# Editing a nanobody against an archaeal acylphosphatase

The surface this nanobody covers is mostly helical: parts of two helices and the short loops beside them, with small and nonpolar residues lying among charged ones. It belongs to an acylphosphatase from a Candidatus Woesearchaeota archaeon. The structures and outcomes are all computed, not measured, with each effect judged by comparing predicted interfaces.

Target sequence: MKTEKTVKILVKGKVQGVFFRANVRKKALELGLVGYAKNLENGDVEVVAQGGGAAILALEDFIRSSPGASAVEEMSRMEHAGAFSSFDAY

Starting nanobody: QVQLQESGGGLVQAGGSLRLSCAASGNISSLNLMGWYRQAPGKEREFVAAILRNGKTFYADSVKGRFTISRDNAKNTVYLQMNSLKPEDTAVYYCASVAKDYWGQGTQVTVSS

Predicted structure:
């Protein structure tokens, strides 16, 4: 049974300039998710992920682990909407 | 369509070990990325570990070095070996087909201090 969700995750901390978006994109593709990871002007990263709930939980755990050289200080999650065919980094 | 059945949960003292099993049946293409999740009372369900059919594994930081996920593709069975158990590992553990979002009913693990 396919259950599709879309979430937006706002990630605060040392998350720009440390390959964070690239690491998130790679993990998301491994998990079968679509969406994007985007640098915001205030230094945060916006992650939108669309797919199954189990995959989204795994991506959230990966982000919380501060992948690579990143240091994730806060995450906030909200329901989101949209249509995506890939997982992009901006 | 996939059915998943967990087994192997129980009561164990801190420092002990348990091995969970997840028997999977159904469409083999839905069994590529299999995972374990857990949910403690009053908490959100969280990721524990996942394994691809090719054997690549992923772990939550809280379980690295203590838990090992493995699979037997011939039996369509996924295992979670849990060593050095702590009271904070107490939860219902769920098997999942990660990309397809199929879930088992869960098996209770209780770690006493």
């Amino acid at each position: 049974m396919k259950t599709e969700k879309t979430v937006k995750i706002l990630v605060k901390g040392k998350v720009q300039g440390v390959f964070f978006r690239a690491n998130v994109r790679k993990k998301a593709l491994e998990l079968g998710l679509v969406g994007y990871a985007k640098n915001l002007e205030n230094g945060d990263v916006e992650v939108v992920a669309q797919g199954g709930g189990a995959a989204i939980l795994a991506l959230e755990d990966f982000i919380r682990s501060s992948p690579g050289a990143s240091a994730v200080e806060e995450m906030s999650r909200m329901e989101h909407a949209g249509a995506f065919s890939s997982f992009d980094a901006y | 369509q996939v059915q998943l059945q967990e087994s192997g949960g129980g009561l164990v003292q801190a420092g002990g070990s348990l091995r969970l099993s997840c028997a999977a049946s159904g469409n083999i293409s839905s069994l590529n990325l299999m995972g374990w999740y857990r949910q403690a009372p009053g908490k959100e369900r969280e990721f524990v570990a996942a394994i691809l059919r090719n054997g690549k594994t992923f772990y939550a930081d809280s379980v690295k070095g203590r838990f090992t996920i493995s699979r037997d593709n011939a039996k369509n069975t996924v295992y979670l070996q849990m060593n050095s158990l702590k009271p904070e590992d107490t939860a219902v553990y769920y098997c999942a087909s990660v990309a397809k979002d199929y879930w088992g009913q869960g098996t209770q693990v209780t770690v006493s201090s």

Residues are numbered sequentially along each chain, not by an antibody scheme. In the starting model, binder framework residues Y37, R45, F47 and W103 lie against the target helix carrying A54, L57, A58 and D61. From CDR3, binder V98 and D101 meet the beginning of that helix. On the other helix, target L31 touches binder L33, and target E30 forms a salt bridge with binder K56.

Each variant is compared with the parent sequence, meaning the best design up to that point.

## S29R

Binder S29, in CDR1, makes no consistent contact with the target, and the edit swaps it for a long, positively charged arginine. Modelled in the complex, the variant seems no different as a binder. The arginine finds no lasting partner either, which probably explains the indifference, and the serine stays.

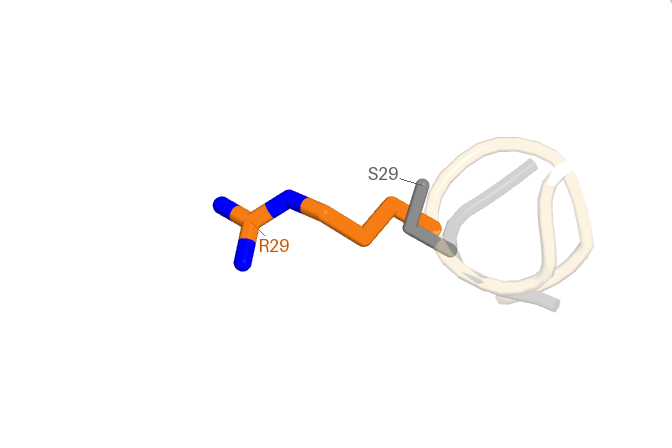
Close-up of S29R, with the old side chain gray and the new one orange; target residues are blue in the close-ups, but none is near enough to be drawn here. Here and below, any dashes link polar atoms that lie close in one sampled model; the description keeps to bonds found in a majority of the models.

## L33N

Binder L33, also in CDR1, rests against target L31. Asparagine has a similar branched shape but is polar. Checked in silico, this looks like a downgrade. N33 only grazes target E30, and binder R45 loses its contact with target L57. An amide is presumably a poor substitute in a contact between two leucines, so the edit is dropped.

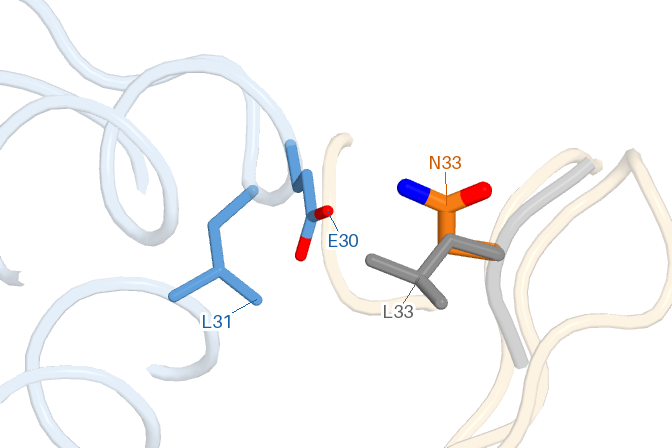
Close-up of L33N with target E30 and L31.

## L33Q

The same leucine, the binder's contact with target L31, now becomes glutamine, one carbon longer than asparagine. Predicted binding falls far short of the parent sequence, and the model cannot place the nanobody with confidence. Both amides suggest a preference for a nonpolar side chain here, though there are no reliable contacts to explain why glutamine costs more. L33 stays.

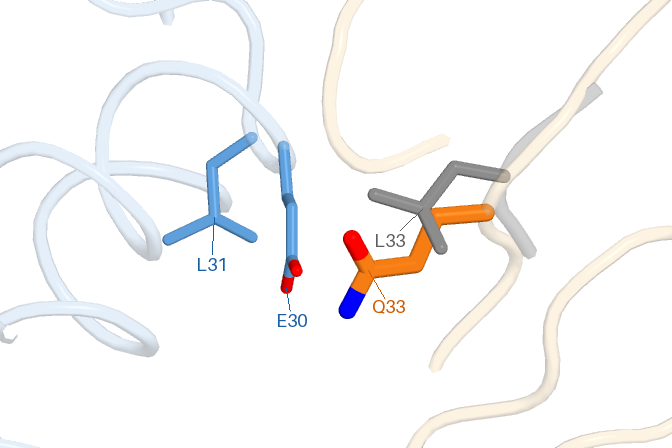
Close-up of L33Q with target E30 and L31.

## A99P

Binder A99, in CDR3, just brushes target L31, and this variant puts a proline there. The computed effect on binding is steeply downward, with no dependable placement on the target. Proline restricts the backbone and removes its amide hydrogen, so it may distort a short loop with interface residues on either side. The edit is discarded.

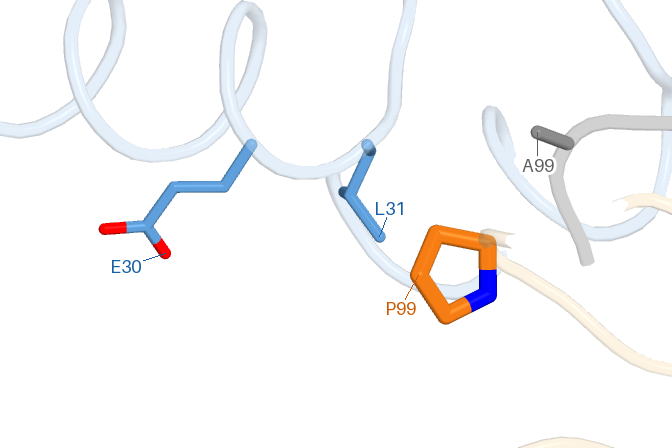
Close-up of A99P with target E30 and L31.

## V98S

Binder V98 sits against target A54 and A55, and serine makes it smaller and polar. In the modelled complex, the variant appears to be a much weaker binder, and its orientation is uncertain. Alanine side chains offer only methyl groups, so serine probably gives up nonpolar contact and leaves a hydroxyl without a partner. The parent sequence is unchanged.

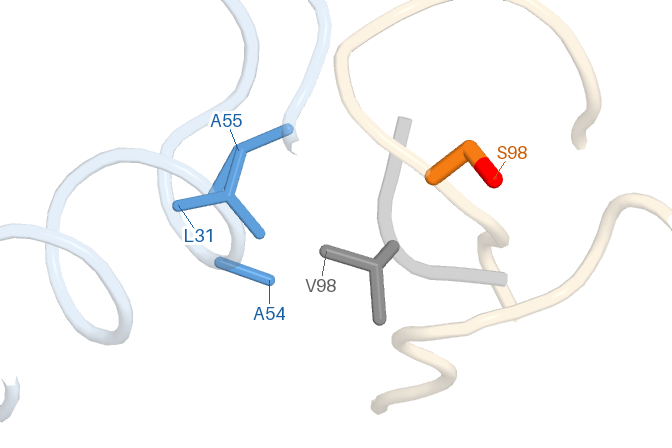
Close-up of V98S with target L31, A54 and A55.

## A99K

Binder A99, with its glancing contact on target L31, is replaced by lysine. In silico, this looks like an upgrade. K99 lies properly against L31, while binder L33 loses its own contact with that residue. Lysine's methylene groups can cover a leucine that alanine hardly reaches, and its positive tip may suit the neighbourhood of target E30, although no salt bridge is seen between them. A99K enters the parent sequence.

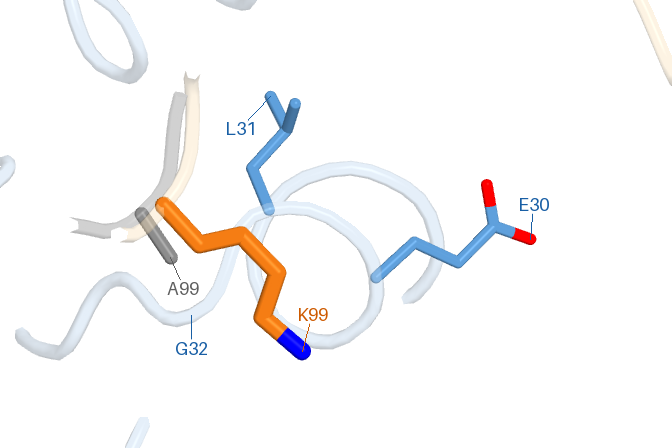
Close-up of A99K with target E30, L31 and G32.

## F58D

Binder F58, in CDR2, makes only marginal contact with target K27. The edit exchanges its ring for a short, acidic aspartate. The variant's predicted binding underperforms the parent sequence, even though D58 forms a salt bridge with K27.

The contacts alone do not explain this. An exposed ion pair often gains little, because both charges must shed water, and the ring may have been supporting its neighbours in the binder. F58 is kept.

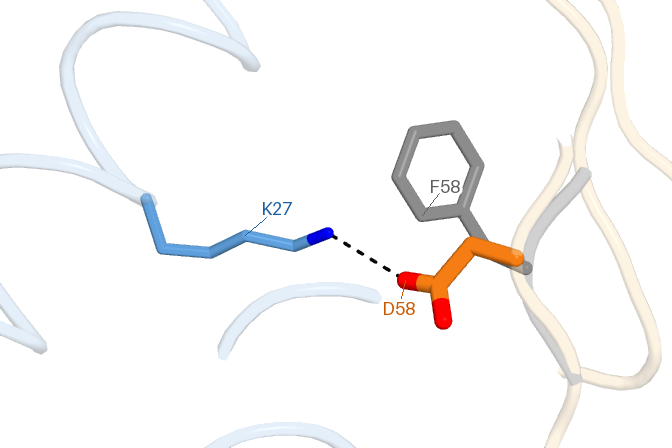
Close-up of F58D with target K27.

## V98I

Binder V98, on target A54 and A55, grows by one carbon to isoleucine. The predicted direction for binding is upward. I98 touches the same two alanines, binder L33 regains target L31, and the salt bridge from binder K56 to target E30, present in the starting model, shows up again. The larger nonpolar side chain probably fills the space over the alanines better and may settle the nearby loops. The parent sequence is now V98I+A99K.

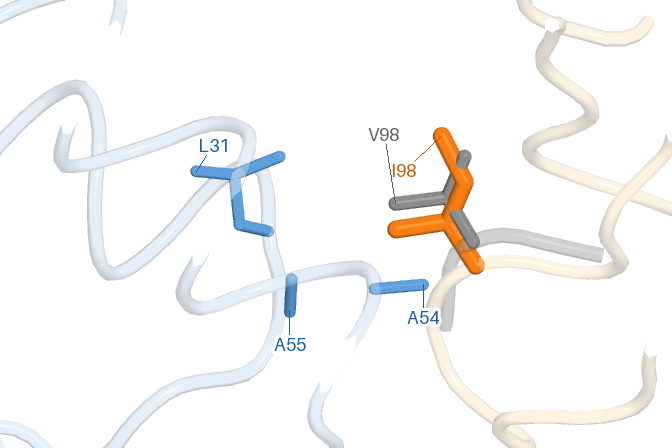
Close-up of V98I with target L31, A54 and A55.

## K99D

Binder K99 lies along target L31, and aspartate both shortens it and reverses its charge. Modelled with the target, the variant seems a far weaker binder and finds no convincing position. Aspartate has little hydrocarbon to offer the leucine and would bring a negative charge near target E30, either of which could be responsible. The lysine stays.

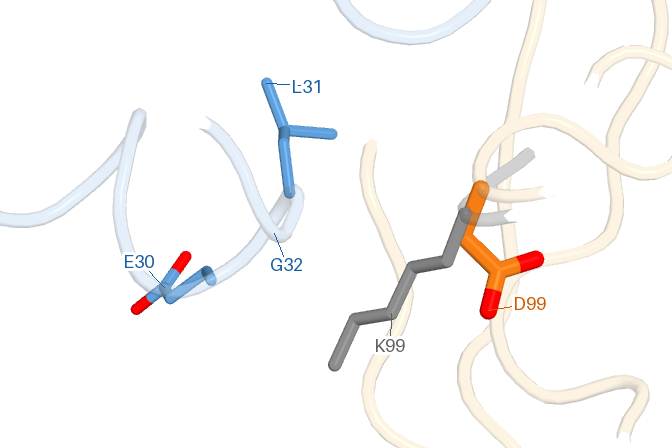
Close-up of K99D with target E30, L31 and G32.

## N54G

Binder N54, in CDR2, has no persistent partner on the target, and glycine removes its side chain. The computed comparison looks like a wash. G54 also stays clear of the target, while the contacts from binder L33 to target L31 and from binder K56 to target E30 both drop out. Evidently those two can lapse without much predicted cost, so their loss is weak evidence on its own. The edit is not carried forward.

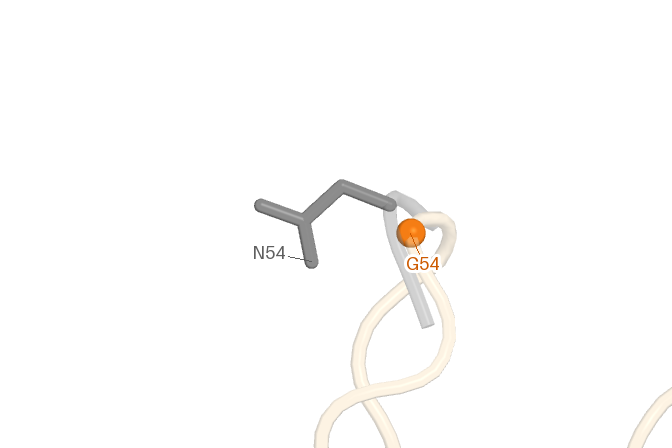
Close-up of N54G, with no target residue near enough to be drawn.

## A96D

Binder A96, at the base of CDR3, lightly touches target A54. Aspartate adds bulk and a negative charge. Predicted binding trails the parent sequence by a wide margin, and no trustworthy arrangement of the complex emerges. Target A54 is already surrounded by binder Y37, I98, D101 and W103, so a carboxylate here would probably be crowded and cut off from water. A96 is retained.

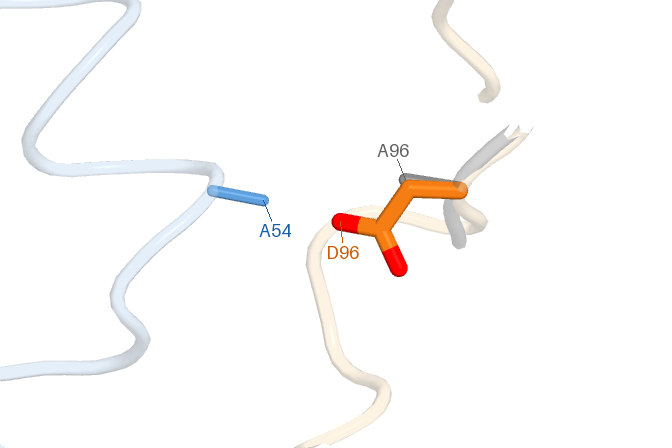
Close-up of A96D with target A54, the variant laid onto the earlier design's pose.

## D101S

Binder D101, in CDR3, lies against target G52 and hydrogen-bonds to the backbone of target G53 and A54. The edit makes it a shorter, neutral serine. Computed binding turns sharply downward, and the model loses confidence in where the nanobody sits.

The first turn of a helix exposes backbone NH groups and carries a partial positive charge, which makes a good site for a carboxylate. The aspartate probably caps the target helix in this way, and a single hydroxyl seems unable to stand in for it. D101 stays.

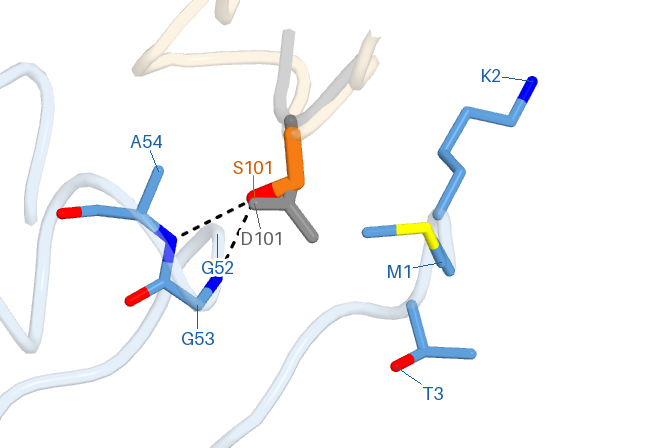
Close-up of D101S with target residues including T3, G52, G53 and A54.

## K99I

Binder K99, resting on target L31, is exchanged for a branched, wholly nonpolar isoleucine. In the model, this variant is seemingly a weaker binder. I99 only skims target K2, E30 and L31, and the contacts of binder L33 with L31 and binder K56 with E30 disappear. Hydrophobicity alone is apparently not enough, and lysine's reach, flexibility or charge may be what counts. The edit is set aside.

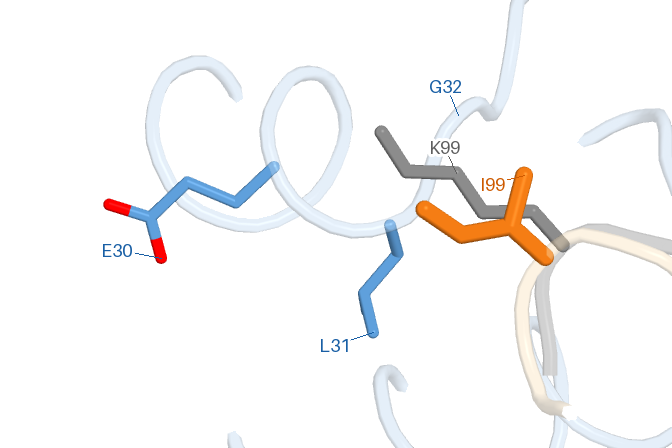
Close-up of K99I with target E30, L31 and G32.

## K99V

The same binder lysine on target L31 now becomes valine, a smaller branched residue. In silico, this comes out as a downgrade. V99 does sit against L31, though the salt bridge between binder K56 and target E30 is lost. Since keeping the leucine contact does not preserve the result, lysine probably contributes something more, such as its charge or an unbranched shape that suits the loop. K99 remains.

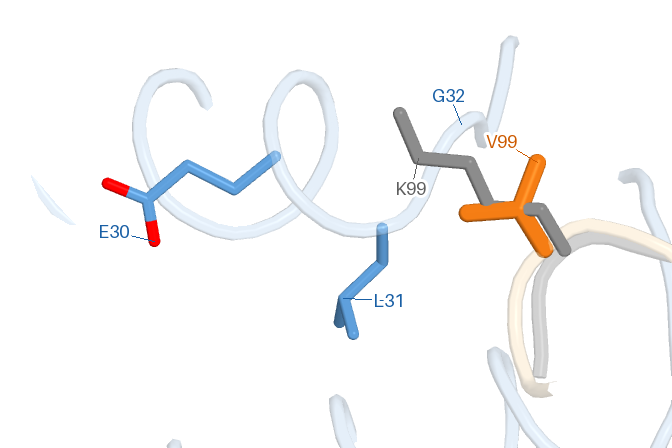
Close-up of K99V with target E30, L31 and G32.

## I98D

Binder I98 covers target A54 and A55, and this variant places an aspartate there. Its predicted binding lags far behind the parent sequence, with no reliable docking of the two chains. The alanine methyl groups cannot compensate a buried charge. Together with the serine, valine and isoleucine results, this points to a position that needs nonpolar bulk, and I98 is kept.

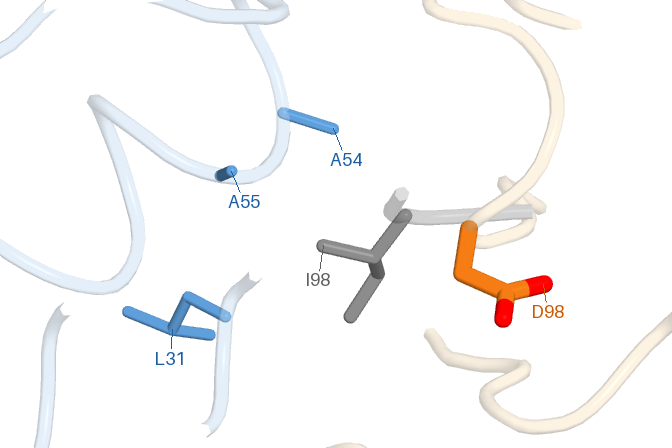
Close-up of I98D with target L31, A54 and A55.

## L52F

Binder L52, in CDR2, makes no regular contact with the target. Phenylalanine is larger, flat and aromatic. Here the predicted trend in binding is upward. F52 reaches target E30, the residue that also pairs with binder K56. Glutamate has two methylene groups below its charge, and the ring may lie against these, adding contact where leucine fell short. L52F joins the parent sequence.

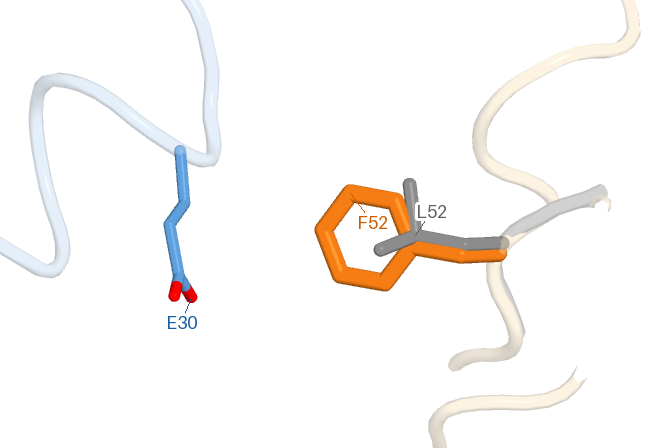
Close-up of L52F with target E30.

## The resulting design

The best design overall is L52F+V98I+A99K. It is predicted to bind far better than the starting nanobody, and its interface is modelled with confidence. All the starting contacts are present, along with binder F52 on target E30, binder K99 on target L31, and a salt bridge between binder E44 and target R77.

Final nanobody: QVQLQESGGGLVQAGGSLRLSCAASGNISSLNLMGWYRQAPGKEREFVAAIFRNGKTFYADSVKGRFTISRDNAKNTVYLQMNSLKPEDTAVYYCASIKKDYWGQGTQVTVSS

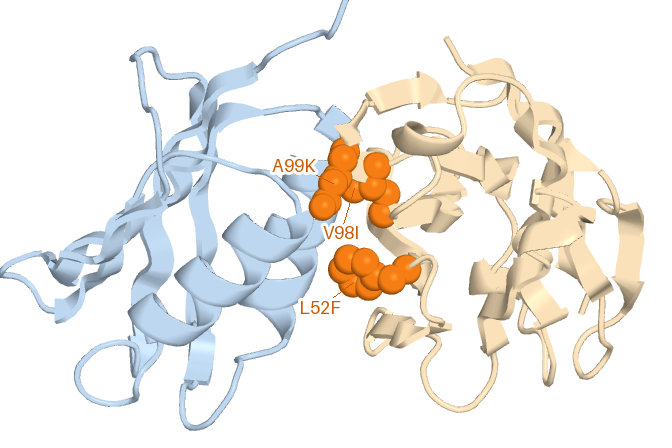
The whole final complex, with the target pale blue, the binder pale orange and the side chains that differ from the start shown as orange spheres.

## What this target wants from a binder

The predictions favor a close fit around target G52 to A55, where a helix begins. That means an aspartate at binder 101 to accept backbone hydrogen bonds, a nonpolar residue at 98, with isoleucine the best tried, and the small alanine left at 96. Binder Y37, R45, F47 and W103 cover this helix from A54 to D61, though no edit tests them.

Around target E30 and L31, the predictions favor leucine at binder 33, lysine at 99 and phenylalanine at 52. Binder 58 does better as phenylalanine than as aspartate, despite the salt bridge on offer, while the edits at binder 29 and 54, away from the target, make little difference.

The changes to avoid, by these predictions, are polar replacements at binder 33 or 98, aspartate at 96 or 99, proline or branched nonpolar residues in place of K99, and removal of the carboxylate at 101.